# Mutating a nanobody against a tRNA synthetase anticodon-binding domain

The target is an aminoacyl-tRNA synthetase class I anticodon-binding domain-containing protein from Alphaproteobacteria.

Target sequence: MFGEITPLVDAEDKDFVATAATLLPAGELTGETWSKWANAVKAETGRKGRGLFMTLRKALTGQEHGPDMGALLPLIGRERALKRLQG

Starting nanobody, numbered sequentially: QVQLQESGGGLVQAGGSLRLSCAASGSTFSTNAVGWYRQAPGKEREFVATIYLLGGTYYADSVKGRFTISRDNAKNTVYLQMNSLKPEDTAVYYCAVRVYRDGDASLRPKYWGQGTQVTVSS

Predicted structure:
Amino acid sequence: MFGEITPLVDAEDKDFVATAATLLPAGELTGETWSKWANAVKAETGRKGRGLFMTLRKALTGQEHGPDMGALLPLIGRERALKRLQG
Amino acid sequence: QVQLQESGGGLVQAGGSLRLSCAASGSTFSTNAVGWYRQAPGKEREFVATIYLLGGTYYADSVKGRFTISRDNAKNTVYLQMNSLKPEDTAVYYCAVRVYRDGDASLRPKYWGQGTQVTVSS
């Protein structure tokens, strides 16, 4: 997860994931960032539930399952996260 | 049921401008992401631009800086301002609405308009 990962982003999700990248909260990533970010993406896009969370997880980790994203996102870090979301 | 009607297409010389409109009936754009897509003869339909619920936008690289998507919720209408048009922009342009239900994995648009022809001559 900290090294090089091949993000799993379908072509039809590219605009959604790029939009999500613009909504990543400013400042230091914390244990609360994931839920704040997911709520902002939900409000902007209308996407919710499994489609919202799984798409973001796949873009960040390349996997549909794994550790709690609240804990994982700060370990990925902002620069790496934005690079994966952009594609 | 959502019905979409595009308008504003036509013939224009390269370097010119057109503004497309997409009017909806049966629903409001304020609760749905709206996108523009285009299809040239013999090619696959391709993404052009999206506008999201709170005004976020995303553009295909081929149109970024030349096209602007916007929305007027009071008129239930989405626009695509197309500037600096090129012959490669020649296509039928479609507006489309994404409607998400809980549990849906797909981001594919659910409702499509009938399209408006844009022809850019050199």

Every structure and binding outcome described here was predicted by computation, and none was measured.

## p.Leu53Ile

The starting nanobody served as the first reference, the design to beat. Its CDR2 residue Leu53 rested against the target's Glu44 and Thr45 and made a backbone hydrogen bond with Glu44. With isoleucine there, the variant ranked about level, and the reference stayed.

Ile53 kept the same contacts, while Tyr52 gained a hydrogen bond to the backbone of the target's Asp15. Either hydrophobic isomer seemed to fit.

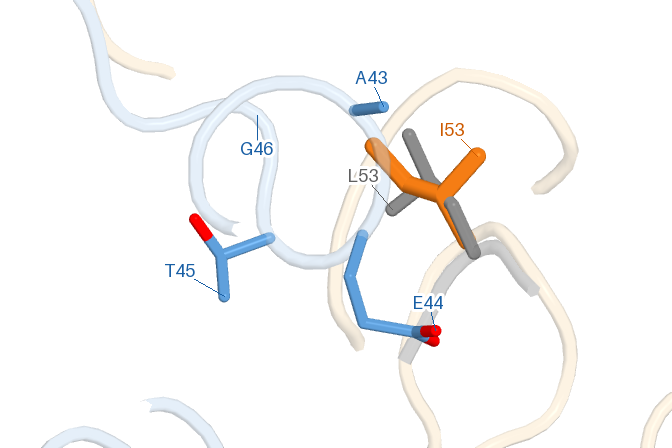
Position 53 in p.Leu53Ile, with the old side chain in gray, the new one in orange and the target's Ala43 to Gly46 in blue. Here and below, any dashes link polar atoms that lie close in one sampled model; some don't hold up in repeat predictions, and the text doesn't count them.

## p.Asp102Phe

Asp102, in CDR3, only grazed the target's Lys48, Gly49 and Arg50. Changing it to phenylalanine was predicted to be damaging, and the mutation was dropped.

The variant could not be placed reliably on the target. Even with little direct contact, a negative charge may suit this basic stretch better than a hydrophobic ring.

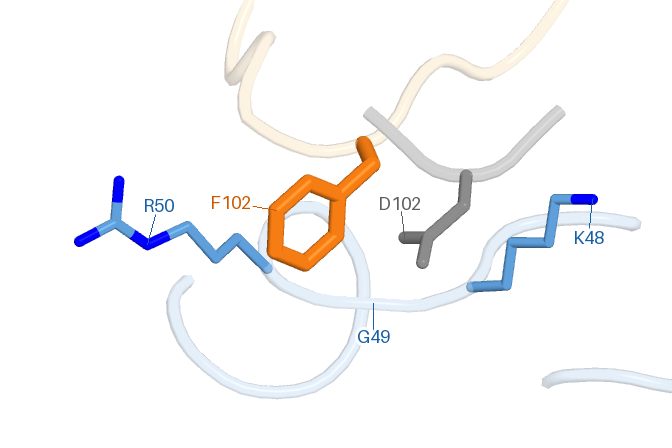
The p.Asp102Phe site beside the target's Lys48, Gly49 and Arg50.

## p.Tyr58Trp

Tyr58 of CDR2 lay against Asp15 and Ala18 on a target helix. The tryptophan variant scored below the reference and was set aside.

Its binding mode was uncertain. The larger indole may have been hard to accommodate against the helix.

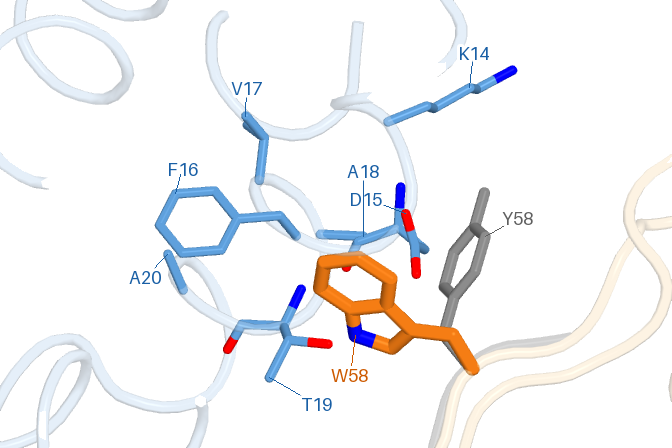
Superimposed designs showing p.Tyr58Trp near the target's Asp15 and Ala18.

## p.Leu107Phe

In CDR3, Leu107 nestled against the target's Asp13, Phe16 and Arg47. Predicted affinity fell with phenylalanine in its place, so leucine stayed.

No dependable model of the complex emerged. Both residues are hydrophobic, which suggests a problem of size or shape.

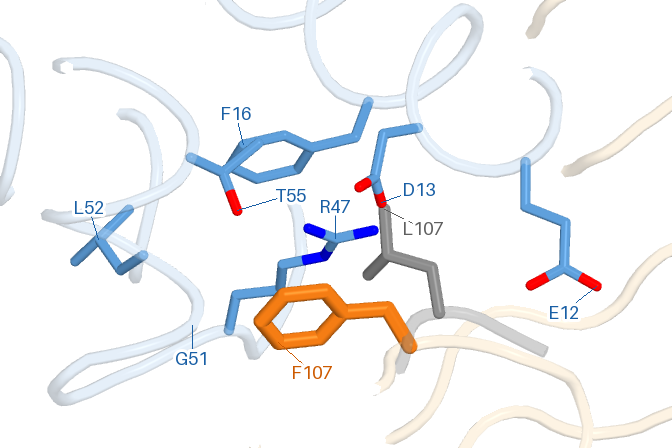
The p.Leu107Phe site with the target's Asp13, Phe16 and Arg47.

## p.Ala33Pro

Ala33, in CDR1, had no consistent contact with the target. The proline variant ranked higher and became the reference.

Pro33 just brushed the target's Thr45, hardly enough to explain the gain. Proline restricts the backbone and may have steadied the loop in a useful conformation.

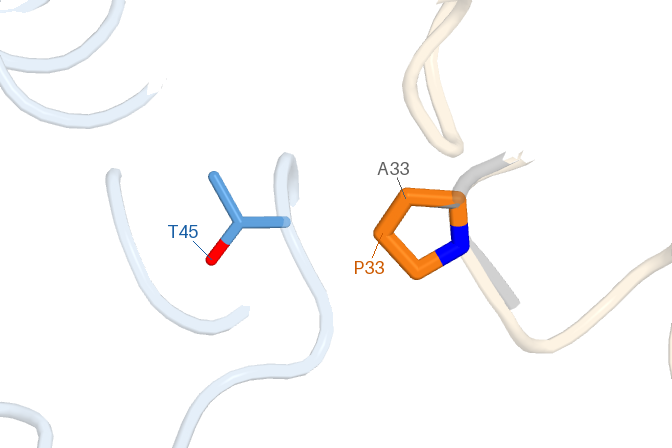
Superimposed designs showing p.Ala33Pro next to the target's Thr45.

## p.Leu53Ile/p.Gly56Arg

This variant paired isoleucine at position 53, against the target's Glu44 and Thr45, with arginine in place of Gly56, whose backbone hydrogen-bonded to Glu44. It was predicted to bind more tightly, and both mutations were carried forward.

Ile53 behaved like leucine. Arg56 kept the backbone bond, formed a salt bridge with Glu44, hydrogen-bonded to the target's Thr22 and lay across Thr19 and Leu23. Elsewhere, the nanobody's Leu107 lost a contact with the target's Glu12. Since p.Leu53Ile alone had been neutral earlier, arginine was the likelier contributor, its long chain covering new surface and its charge complementing the glutamate.

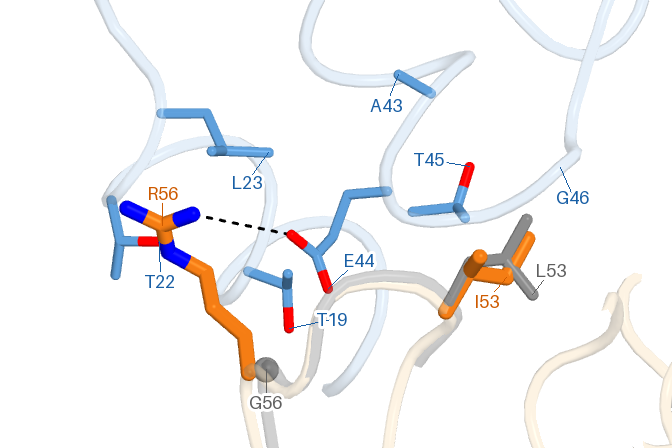
Both p.Leu53Ile/p.Gly56Arg sites with the target's Thr19, Thr22, Leu23, Glu44 and Thr45.

## p.Tyr100Trp

Tyr100 of CDR3 leaned on Gly46 and Arg47 in a target loop. Tryptophan was predicted to be tolerated, with no clear advantage, and was not adopted.

Trp100 touched Arg47 and Gly51 instead. Meanwhile, the nanobody's Phe47 and Leu107 lost contact with the target's Asp15 and Phe16, respectively. The larger ring apparently rearranged the packing without improving it.

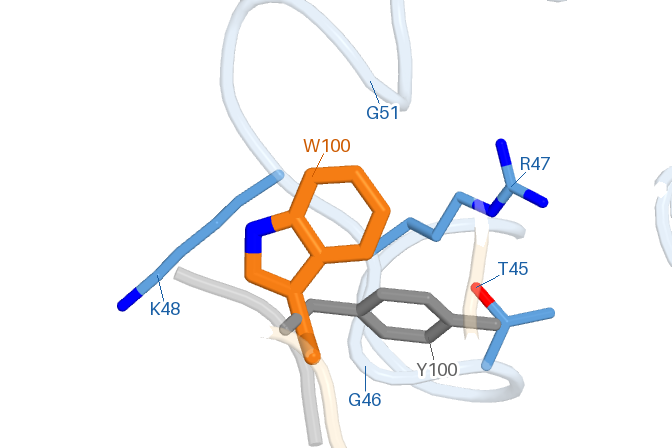
The p.Tyr100Trp site near the target's Gly46, Arg47 and Gly51.

## p.Tyr52Val/p.Gly103Leu

Tyr52 of CDR2 packed against the target's Thr19, Glu44 and Thr45 and hydrogen-bonded to Asp15 and the Phe16 backbone. Gly103 of CDR3 skimmed the target's Arg50. With valine and leucine in these respective positions, the variant ranked far lower and was discarded.

The prediction gave no trustworthy arrangement of the partners. Valine probably could not fill the ring's space, though leucine may also have strained CDR3.

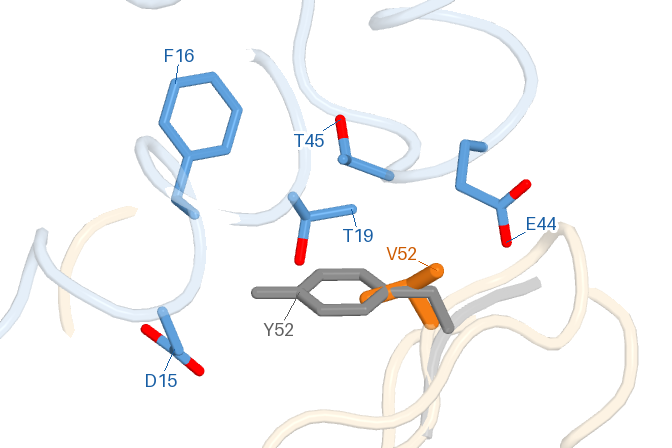
Superimposed designs showing p.Tyr52Val among the target's Asp15, Phe16, Thr19, Glu44 and Thr45.

## p.Leu54Ile/p.Arg56Gly

Leu54 sat against the target's Ala43 and Glu44, while Arg56 bridged Glu44 and the helix carrying Thr19, Thr22 and Leu23. Predicted affinity fell sharply when they became isoleucine and glycine, and the reference was retained.

The nanobody shifted on the target. Ile54 kept leucine's contacts, but Gly56 made only the backbone bond to Glu44. Losing arginine's reach and charge was a plausible cause, although an effect of isoleucine could not be excluded.

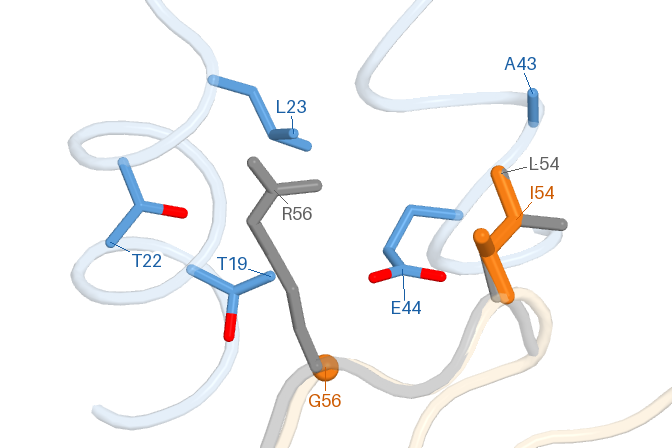
Both p.Leu54Ile/p.Arg56Gly sites with the target's Thr19, Thr22, Leu23, Ala43 and Glu44.

## p.Tyr52Thr/p.Arg108Ile

Threonine replaced Tyr52, which spanned the target's Asp15 and Glu44 regions, and isoleucine replaced CDR3's Arg108, in faint contact with the target's Glu12. The pair scored far below the reference and went no further.

The complex was poorly defined. Removing a large ring and a positive charge near an acidic patch could each have contributed.

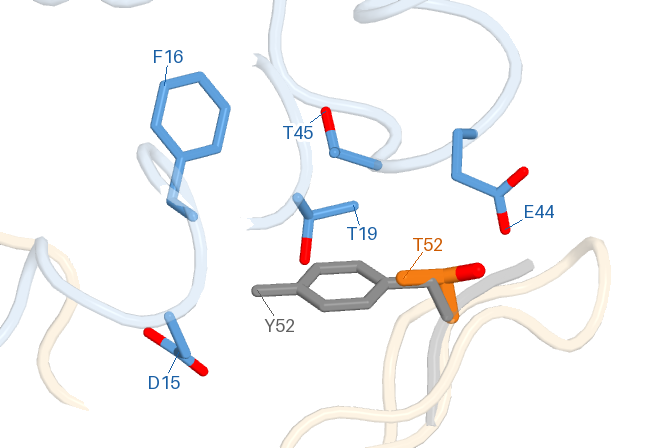
Superimposed designs showing p.Tyr52Thr near the target's Asp15, Phe16, Thr19, Glu44 and Thr45.

## p.Arg98Glu

Arg98 of CDR3 formed a salt bridge with the target's Asp15. The glutamate variant was predicted to bind much more weakly, so arginine remained.

No convincing bound structure was found. Reversing the charge presumably turned attraction to Asp15 into repulsion.

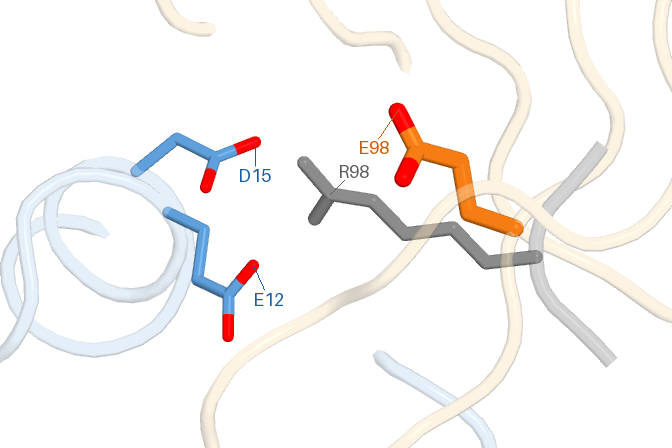
Superimposed designs showing p.Arg98Glu with the target's Glu12 and Asp15.

## p.Ala105Gly

The backbone of Ala105, in CDR3, hydrogen-bonded to the target's Arg47. Trimming it to glycine was predicted to be advantageous, and this variant took over as the reference.

That bond persisted, and Arg56 gained one to the backbone of the target's Thr22. However, Pro33 lost touch with the target's Thr45, and the nanobody's Phe47 and Thr50 with Asp15. These contacts did not readily explain the gain. Glycine may have let CDR3 adopt a less strained shape.

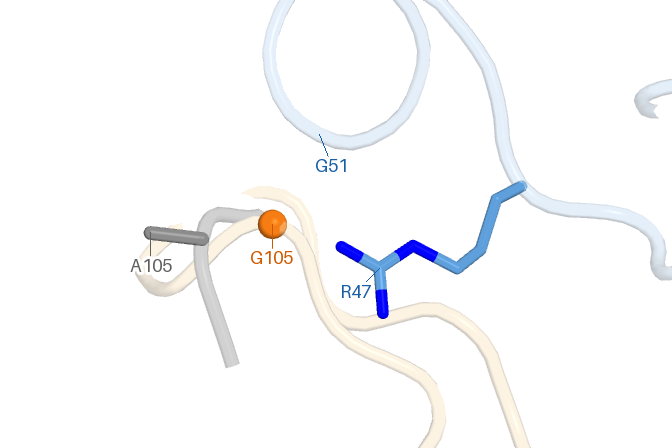
The p.Ala105Gly site beside the target's Arg47 and Gly51.

## p.Pro33Asn/p.Tyr58Arg

Asparagine replaced Pro33, at the fringe of the target's Thr45, and arginine replaced Tyr58, which covered the target's Asp15 and Ala18. The variant ranked much lower, and neither mutation was kept.

Its position on the target was unresolved. It had given up both proline's rigidity and tyrosine's flat packing surface, and either loss might have mattered.

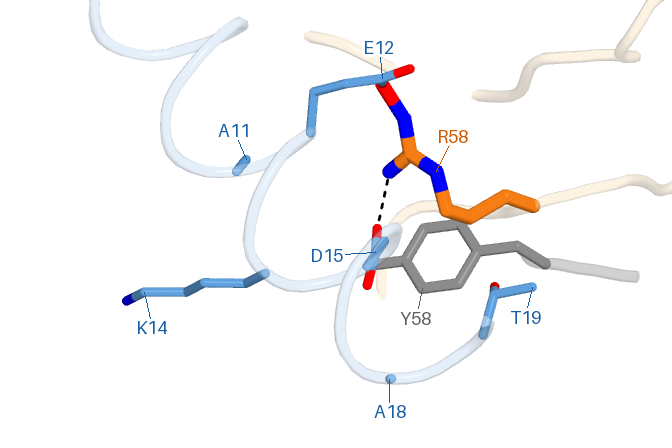
The p.Tyr58Arg site near the target's Lys14, Asp15 and Ala18.

## p.Ile53Gln/p.Gly55Asn

Ile53 and Gly55 both hydrogen-bonded to the target's Glu44 through their backbones, and Ile53 also packed against Glu44 and Thr45. Introducing glutamine and asparagine, respectively, was predicted to be severely damaging, leaving the reference unchanged.

The variant lacked a credible binding mode. Glutamine may have packed poorly, or the CDR2 turn may have needed glycine to keep its shape around Glu44.

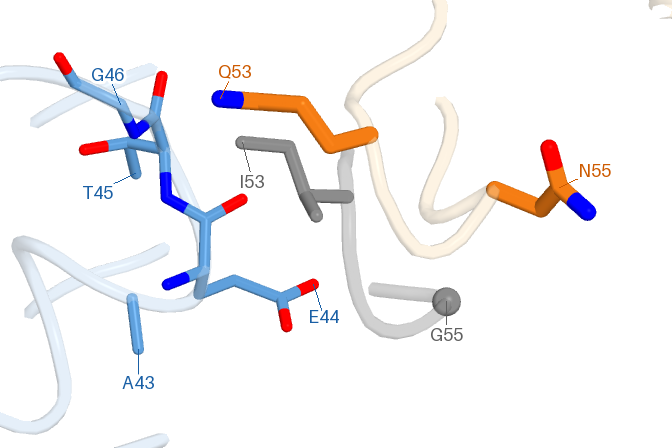
Both p.Ile53Gln/p.Gly55Asn sites along the target's Ala43 to Gly46.

## p.Tyr52Asn/p.Leu54Gly

Here asparagine replaced Tyr52, wedged among the target's Asp15, Thr19, Glu44 and Thr45, and glycine replaced Leu54, which touched Ala43 and Glu44. Predicted affinity fell steeply, and the variant was abandoned.

No reliable docking arrangement appeared. Together, the mutations stripped much of CDR2's nonpolar surface, which asparagine's hydrogen-bonding ability seemingly could not offset.

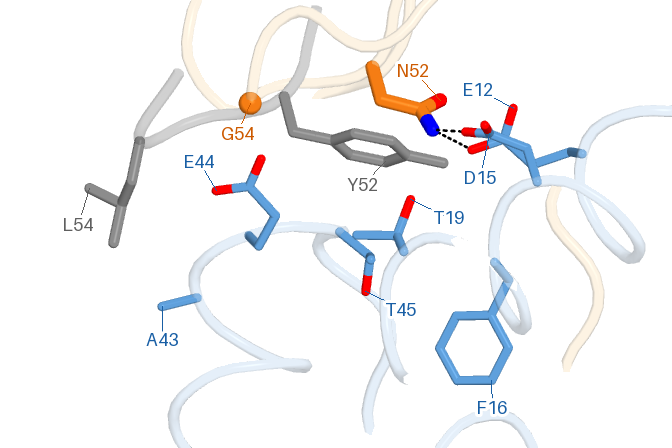
Both p.Tyr52Asn/p.Leu54Gly sites with the target's Asp15, Thr19, Ala43, Glu44 and Thr45.

## p.Gly105Asp

Gly105 reached the target through a backbone hydrogen bond to Arg47. With aspartate there, the variant scored below the reference, so glycine stayed.

Asp105 kept that bond and added a salt bridge to the target's Arg50. The nanobody's Pro33, Phe47 and Thr50 regained their contacts, while Arg56 lost its bond to the target's Thr22 backbone, restoring the pattern seen with alanine. Glycine's conformational freedom may have been worth more than an ion pair.

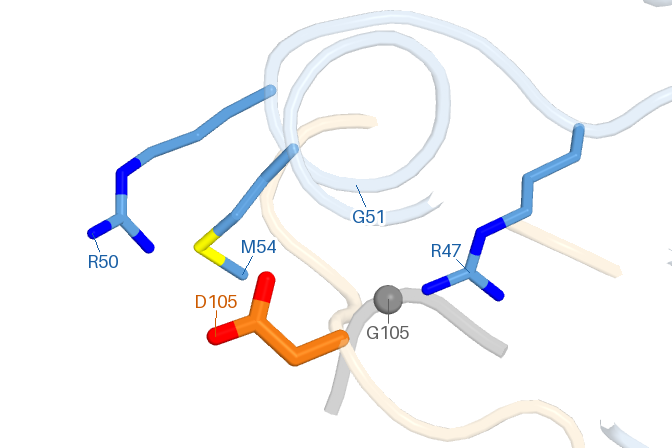
The p.Gly105Asp site with the target's Arg47 and Arg50.

## p.Tyr52Met

Methionine alone replaced Tyr52, which packed against the target's Asp15, Thr19, Glu44 and Thr45 and hydrogen-bonded to Asp15 and Phe16. This variant was predicted to bind far more weakly and was not retained.

Its placement was again uncertain, and this time position 52 was the only change. A flexible hydrophobic chain apparently could not stand in for tyrosine.

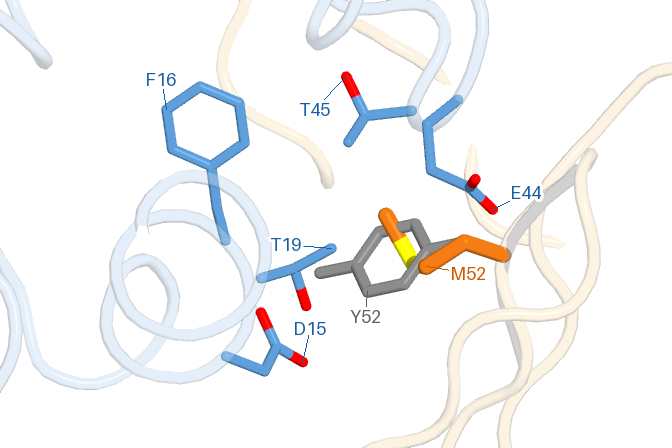
Superimposed designs showing p.Tyr52Met among the target's Asp15, Phe16, Thr19, Glu44 and Thr45.

## p.Tyr52Phe/p.Tyr100Glu

Phenylalanine replaced Tyr52, removing the hydroxyl near the target's Asp15. Glutamate replaced Tyr100, which by now lay against the target's Arg47 and Lys48 and hydrogen-bonded to the Lys48 backbone. The variant scored above the reference and succeeded it.

Phe52 lost tyrosine's hydrogen bonds but still packed against Asp15, Thr19, Glu44 and Thr45, suggesting that the ring was the essential part. Glu100 made no lasting contact. The nanobody's Thr50 regained its bond to Asp15, and Asp104 formed backbone hydrogen bonds with the target's Arg50 and Gly51. Arg56 lost its bond to the Thr22 backbone, and Gly105 exchanged Arg47 for the Lys48 backbone. The new CDR3 pairing may have helped, but neither mutation was tested alone.

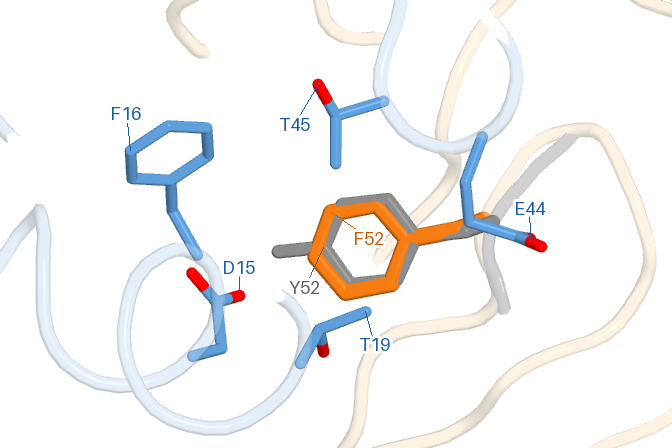
The p.Tyr52Phe site with the target's Asp15, Phe16, Thr19, Glu44 and Thr45.

## The final design

The best design overall was p.Ala33Pro/p.Tyr52Phe/p.Leu53Ile/p.Gly56Arg/p.Tyr100Glu/p.Ala105Gly. It ranked far higher than the starting nanobody, and its interface was modelled with confidence.

Final sequence: QVQLQESGGGLVQAGGSLRLSCAASGSTFSTNPVGWYRQAPGKEREFVATIFILGRTYYADSVKGRFTISRDNAKNTVYLQMNSLKPEDTAVYYCAVRVERDGDGSLRPKYWGQGTQVTVSS

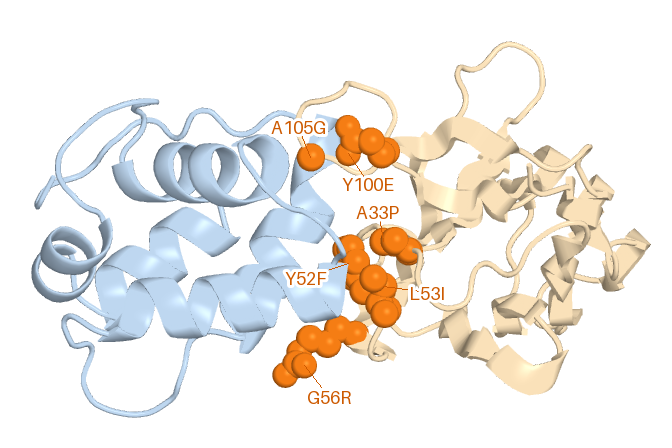
The whole final complex, with the target in pale blue, the nanobody in pale orange and the mutated side chains as orange spheres.

## What this target wants from a binder

The predictions favor an interface anchored on the target's Glu44 and Asp15. Binder residues 53 to 56 hold Glu44 with backbone hydrogen bonds, supported by leucine or isoleucine at 53, leucine at 54 and glycine at 55. Arginine at 56 adds a salt bridge and reaches the neighboring helix. Asp15 is met by the binder's Arg98, Thr50 and Tyr58. Between these anchors, position 52 appears to need an aromatic ring, with the hydroxyl dispensable in the final design.

Along the target's basic stretch from Arg47 to Gly51, the models favor backbone pairing with binder residues 104 and 105, and glycine at 105. They also prefer proline to alanine at 33, while position 100 accepts varied side chains. In the final model, the binder's Arg108 pairs with the target's Glu12 and Asp13, though it also sits near the like-charged Arg47.

The predictions argue against nonaromatic residues at 52, a negative charge at 98, tryptophan at 58, phenylalanine at 102 or 107, and aspartate at 105, even with the salt bridge it offers.